Mutations in a nanobody designed against RsfS

The target is RsfS, a bacterial ribosomal silencing factor, here from Spirochaetota. The site addressed by the nanobody spans helices, strands and adjoining loops.

Target sequence: MEKLISDLVSLINEKSGENLKVYDVSEITTITKFVFIVTANSNIHAQSLTKYVTDALLENNYGQYLMSKNVETNNPWILVDASDIIFHIFEAESREFYNLEKLYIRGTCLV

Starting nanobody sequence: QVQLVESGGGLVQAGGSLRLSCAASGSLENIISTGWYRQAPGKQRELVAAILPDGRTRYADSVKGRFTISRDNAKNTVYLQMNSLKPGDTAVYYCNLIKARDLIISSYWGQGTQVTVSS

Co-folded model of the target and the binder:
Amino acid sequence: MEKLISDLVSLINEKSGENLKVYDVSEITTITKFVFIVTANSNIHAQSLTKYVTDALLENNYGQYLMSKNVETNNPWILVDASDIIFHIFEAESREFYNLEKLYIRGTCLV
Amino acid sequence: QVQLVESGGGLVQAGGSLRLSCAASGSLENIISTGWYRQAPGKQRELVAAILPDGRTRYADSVKGRFTISRDNAKNTVYLQMNSLKPGDTAVYYCNLIKARDLIISSYWGQGTQVTVSS
């Protein structure tokens, strides 16, 4: 798990994900363990990041994932649910508007 | 666990107005946002307007100044007042509700209501 999280952090940074945050929430819920929140600079970039992370998860036998509906011209919010690992991939304005980090602030910030 | 029922769509001439309503029922705890999306033929669904529990709102640039989202918490209903309608606003409009429980995000959609703006 630590290696996979480290590899995902490196992958997201390599692919120009911005303002990446990773929360360990394993002490505050039993439903998931790690939550990634990252900013993409466009809809196309958000979809690219989604593909990169989902491909990496599939290569490591992580479970089924879910994606939120992308808005074609407005702030995408993509949710990838891989059971113990959750990704929120936002355009910047959408990330600020929803402020999802408040859900995870009781967890431990790893990045 | 959440049901959303839209109403208020129809045919209207350019420059006209419509008011959409979205009545929510079921498990309505821990709402993150309620909003309106639209989908025109051959296009992806796009955000039109969203409203947060604290009253903050957000609009697509193409509707800013013409559309207003509002909420009646007593009725669990969200409204979209659409003024100065243009043919480009023609689409199926969907109500959306996003909630969290135990850090799990769930998204719910209505069936949609057609809005047609003729020139």

All structures are computed, and the changes in binding come from a model's assessment of each interface rather than from measurement. Each mutant is made from and compared with the incumbent, the best design so far. Residues belong to the nanobody unless identified as the target's.

With D102G/L103T, predicted affinity decreases, and the starting design remains the incumbent. In CDR3, nanobody L103 nestles among target V25, I28, T29, L103 and Y104, whereas threonine reaches only target T29 and Y104. Glycine also gives up the contact of D102 with target I31. Reduced packing is a plausible cause, though the two mutations cannot be separated.

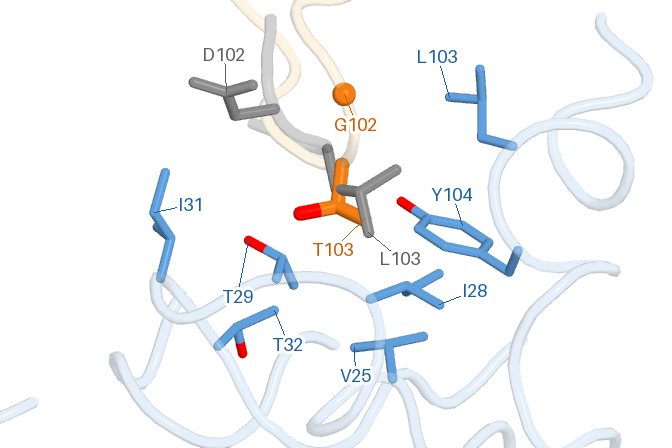
D102G/L103T near target V25, I28, T29, I31, L103 and Y104, with old side chains in gray, new ones in orange and target residues in blue. Only one of the repeated predictions is pictured each time, with dashes for its possible hydrogen bonds; some don't hold up in repeat predictions, and the text doesn't count them.

L52M/R58H lowers predicted affinity and is discarded. In CDR2, methionine preserves the contact of L52 with target F97. R58 lies along target N75, E93, S94 and F97 and forms a salt bridge with that glutamate, but the shorter histidine retains only target F97. The lost reach may matter, although a cost from methionine cannot be excluded.

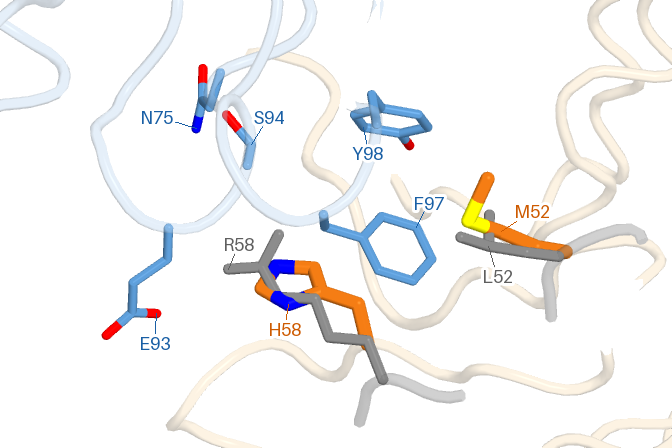
L52M/R58H with target N75, E93, S94, F97 and Y98.

For L52F/D102Y, predicted affinity falls sharply, and neither mutation is kept. F52 adds target Y98 to its contact with target F97, while Y102 stays against target I31 and hydrogen bonds to the backbone of target I28. Meanwhile, target F97 loses A50 and gains R56 as a partner. The larger ring at 52 may disturb the seating of CDR2, but the contacts do not clearly explain so large a decrease.

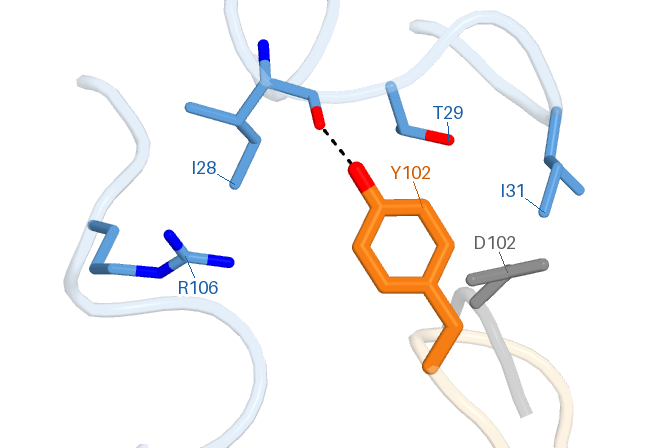
D102Y with target I28, T29, I31 and R106.

I98D leaves predicted affinity about the same and is not adopted. Like isoleucine, aspartate at this CDR3 position rests on target W77, and it adds a salt bridge with target K69. The cost of removing water from a charged group may offset the new pairing.

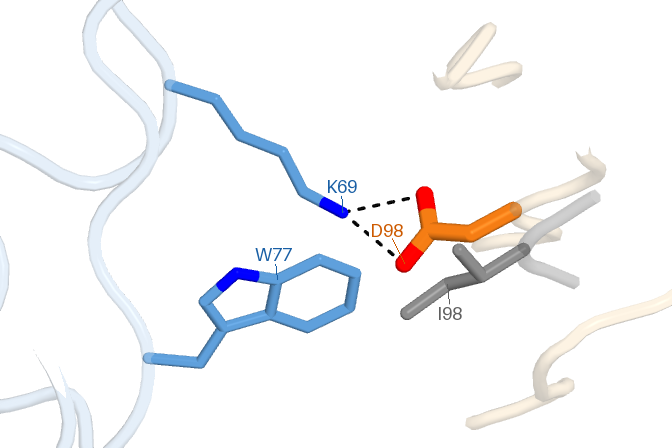
I98D beside target K69 and W77.

L52F/R56Y causes a large decrease in predicted affinity and is dropped. In the incumbent's CDR2, L52 meets target F97, and R56 grazes target E96 and F97. The mutant cannot be placed reliably, so its contacts are unknown. Both mutants containing L52F fare badly, which casts suspicion on the ring without isolating it.

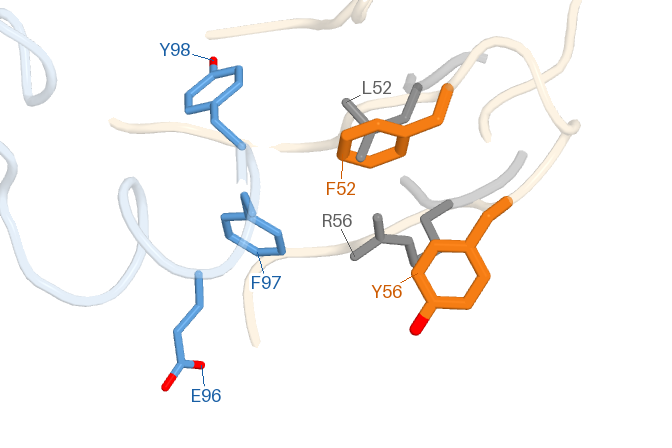
L52F/R56Y near target E96, F97 and Y98.

With R58M/S107F, predicted affinity increases, and this mutant becomes the incumbent. M58 gives up the salt bridge and the contact with target N75, but lies against target E93, S94, F97 and now Y98. In CDR3, S107 has no consistent partner, whereas F107 reaches target W77 and L79. Both mutations bring nonpolar side chains to aromatic surface, and either or both could supply the gain.

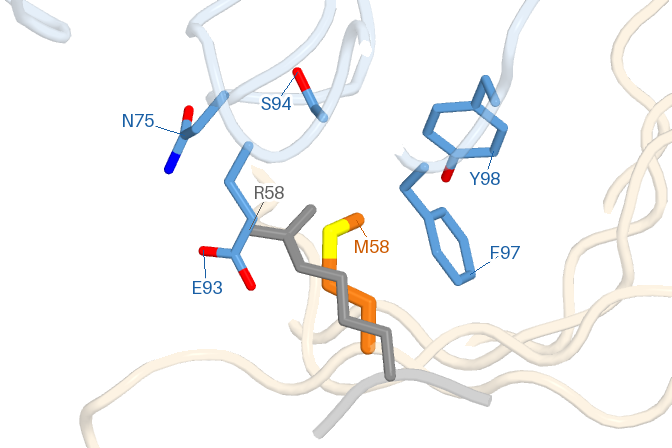
R58M with target N75, E93, S94, F97 and Y98.

Predicted affinity is essentially unchanged by A100G/I104Y, so the incumbent stands. Glycine removes the contact of A100 with target L103, and tyrosine keeps target I31 while losing target T32. These CDR3 contacts appear to contribute little, unless the two mutations compensate for each other.

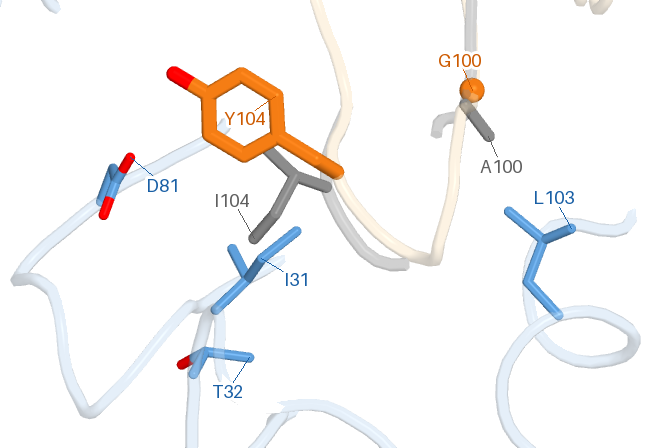
A100G/I104Y with target I31, T32, D81 and L103.

R56P has little effect on predicted affinity and is not retained. Arginine only brushes target E96 and F97, and proline remains at the fringe of target F97. Tolerance of such a different residue suggests that this position is peripheral.

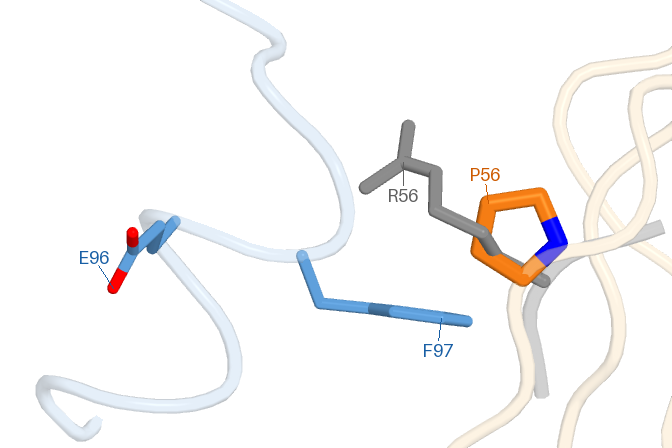
R56P beside target E96 and F97.

For R56H/I104P, predicted affinity decreases greatly, and the pair is set aside. No dependable bound arrangement emerges. In the incumbent, R56 is marginal, while I104 sits against target I31 and T32. Proline restricts the backbone and lacks an amide hydrogen, so distortion of CDR3 is a reasonable but untested explanation.

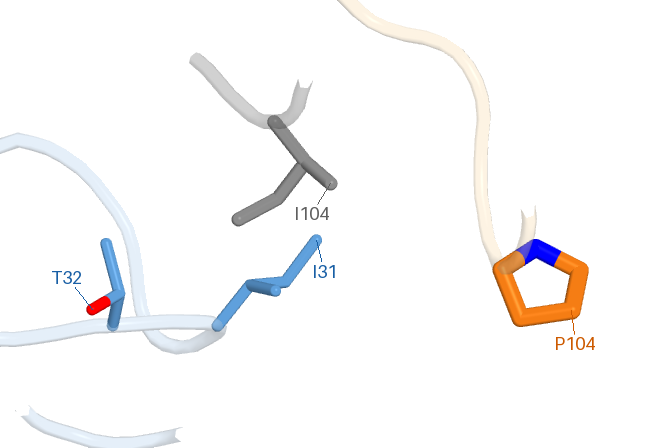
I104P laid onto the incumbent's pose, with target I31 and T32.

L103Q reduces predicted affinity and is rejected. Nanobody L103 contacts target V25, I28, T29 and L103, whereas glutamine leans on target Y104 and hydrogen bonds to the backbone of target L103. This single mutation suggests that a hydrogen bond does not replace the fit of leucine in a largely nonpolar pocket.

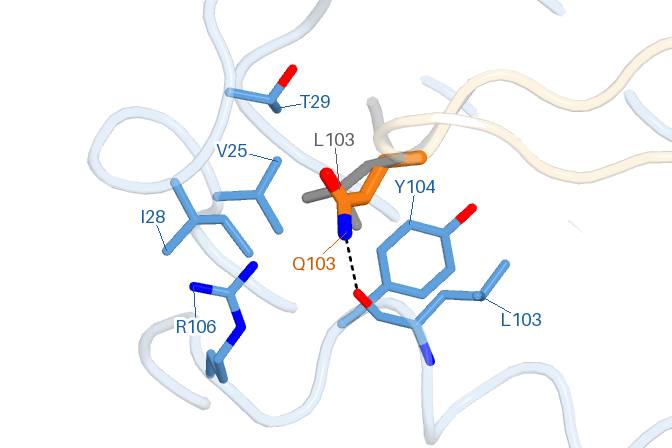
L103Q among target V25, I28, T29, L103 and Y104.

With I98R/I105P, predicted affinity decreases, leaving the incumbent in place. Both CDR3 positions still touch target W77. R98 adds a hydrogen bond to target N75, and P105 reaches target H88 and L100. Elsewhere, the backbone of nanobody L103 hydrogen bonds to target Y104, and F107 meets target N70. These gains do not explain the decrease; backbone strain or a partly buried charge might.

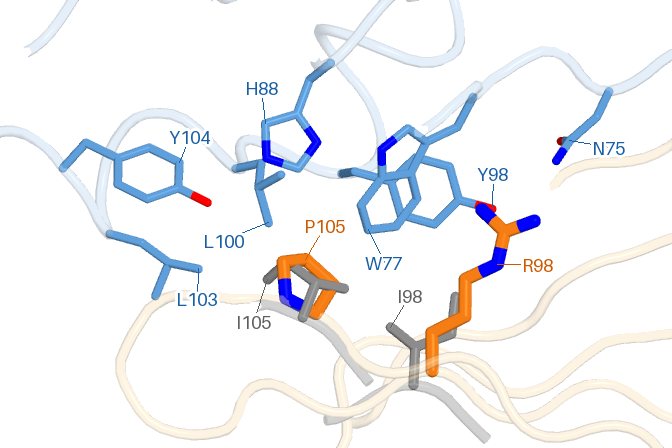
I98R/I105P with target N75, W77, H88, L100 and Y104.

F107W makes no appreciable difference to predicted affinity, and phenylalanine stays. Tryptophan keeps target W77 but exchanges target L79 for target N70. Either aromatic ring seems to serve, with no evident benefit from the larger one.

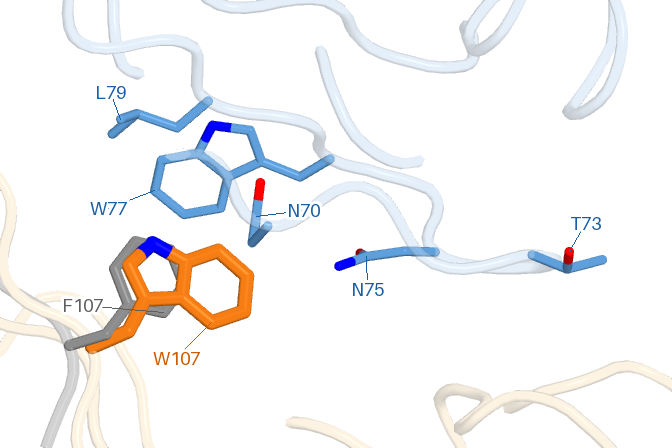
F107W with target N70, W77 and L79.

S33T/M58P lowers predicted affinity steeply and is not carried forward. In the incumbent, S33 of CDR1 lightly touches target Y98, and M58 covers target E93, S94, F97 and Y98. The mutant's placement is too uncertain to interpret. Proline could remove that packing and disrupt the local backbone, although a branched residue at 33 might also interfere.

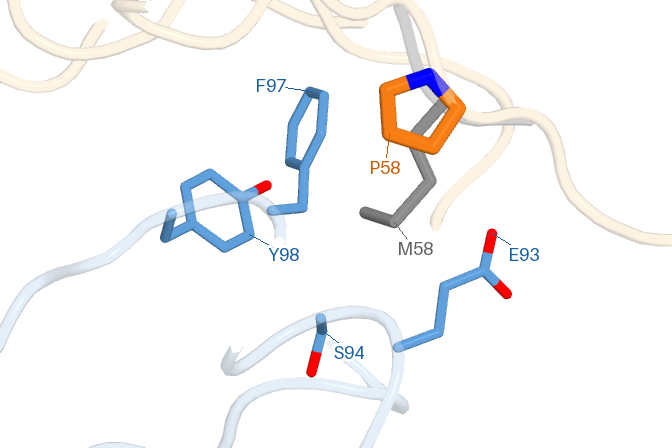
M58P laid onto the incumbent's pose, with target E93, S94, F97 and Y98.

For T34M/R56G, predicted affinity holds roughly steady, and the incumbent is retained. Neither residue at CDR1 position 34 engages the target consistently, and glycine at 56 only skims target F97. New contacts of Q44 with target T73 and of F107 with target N70 bring no clear advantage. The arginine at 56 again looks dispensable.

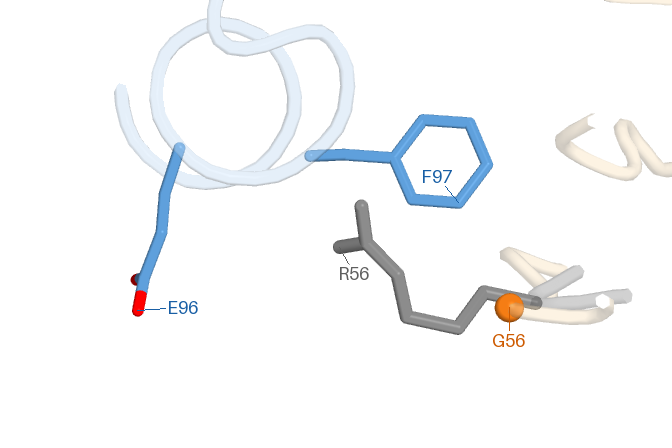
R56G beside target E96 and F97.

L103S decreases predicted affinity, so leucine is kept. Serine touches target Y104 but abandons target V25, I28, T29 and L103, while the D102 backbone gains a hydrogen bond to target T29. As with glutamine, and consistent with the earlier threonine mutant, a polar residue appears to fill this pocket poorly.

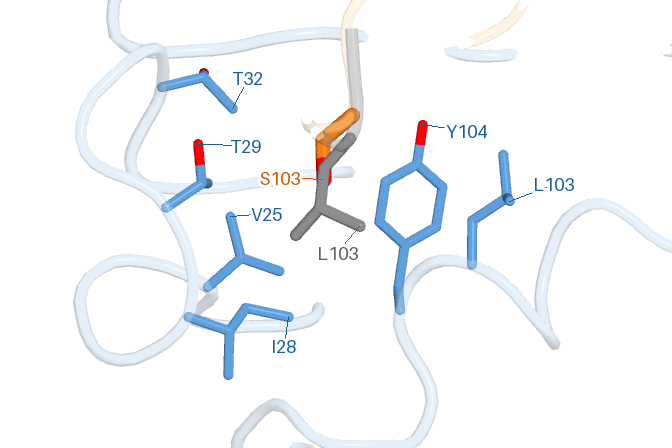
L103S among target V25, I28, T29, L103 and Y104.

S33M/D102T produces a large drop in predicted affinity and is discarded. Beforehand, S33 sits at the edge of target Y98 and D102 lies against target I31; afterward, the model finds no trustworthy pose. Both mutants that enlarge residue 33 behave this way, hinting at limited room, but each carries a second mutation.

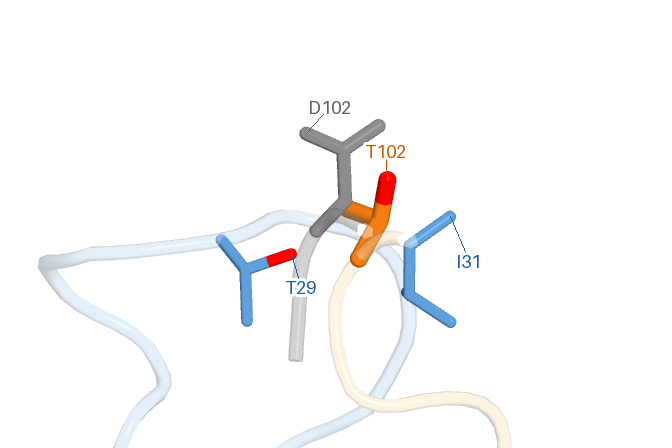
D102T with target T29 and I31.

I105V raises predicted affinity and gives a new incumbent. Isoleucine contacts target W77, whereas valine also meets target L79, H88 and L100, and the backbone of nanobody L103 gains a hydrogen bond to target Y104. The smaller branched side chain may let CDR3 settle closer. Similar contacts appear in I98R/I105P, so valine perhaps obtains them without the costs of that pair.

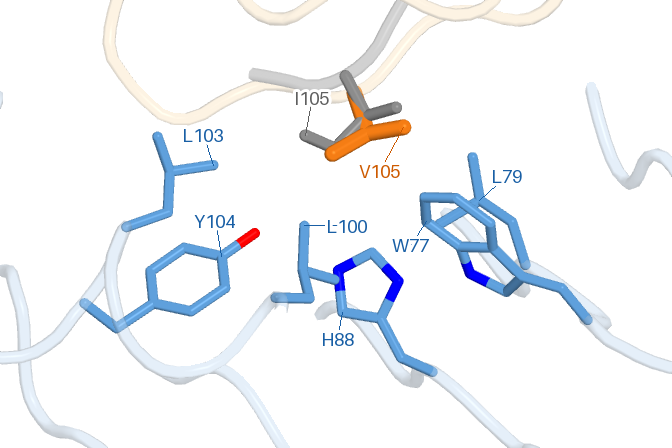
I105V with target W77, L79, H88, L100 and Y104.

With A50K, predicted affinity decreases sharply, and alanine stays. In CDR2, A50 touches target F97, while lysine extends to target Y98 as well. Around it, I32 gains target Y98, Y37 hydrogen bonds to target E72, and R56 hydrogen bonds to the backbone of target F97. However, S33, L47 and M58 lose target Y98, P76 and S94, respectively. A long, charged side chain beside these aromatic rings probably forces a less favorable fit.

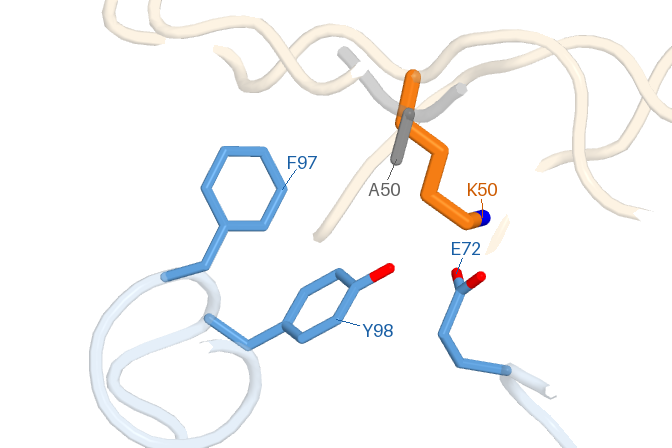
A50K with target E72, F97 and Y98.

The best design overall is R58M/I105V/S107F, with a confidently modelled interface and much higher predicted affinity than the starting nanobody.

Final nanobody sequence: QVQLVESGGGLVQAGGSLRLSCAASGSLENIISTGWYRQAPGKQRELVAAILPDGRTMYADSVKGRFTISRDNAKNTVYLQMNSLKPGDTAVYYCNLIKARDLIVSFYWGQGTQVTVSS

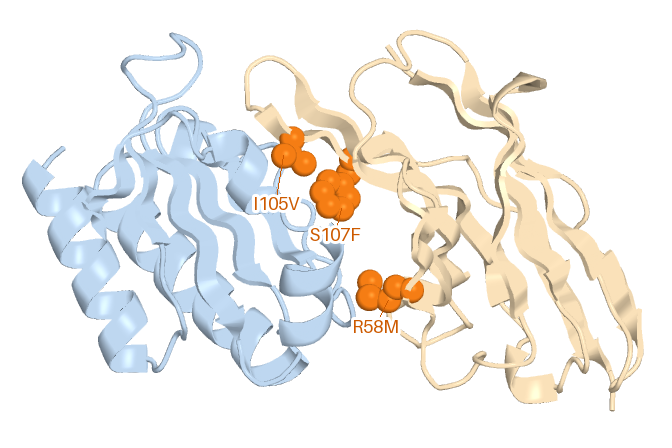
The final complex, with the target in pale blue, the nanobody in pale orange and the R58M/I105V/S107F side chains as orange spheres.

The predictions favor closely fitted nonpolar side chains on three parts of RsfS. The pocket formed by target V25, I28, T29, L103 and Y104 prefers leucine at nanobody position 103 to the polar residues tried. The surface around target W77 and L79 suits valine at 105 and accepts either phenylalanine or tryptophan at 107. Target F97 and Y98 are best matched by a small residue at 50, with leucine at 52 and methionine at 58, although the benefit of M58 is not separated from that of F107. Positions 56 and 98 tolerate some changes without improving.

The clearest things to avoid are a polar residue at 103 and a long, charged one at 50. Evidence from paired mutations also argues against phenylalanine at 52, larger residues at 33, and proline at 58, 104 or 105. Added hydrogen bonds or salt bridges do not by themselves raise predicted affinity, which appears to depend more on the size and fit of the hydrophobic side chains.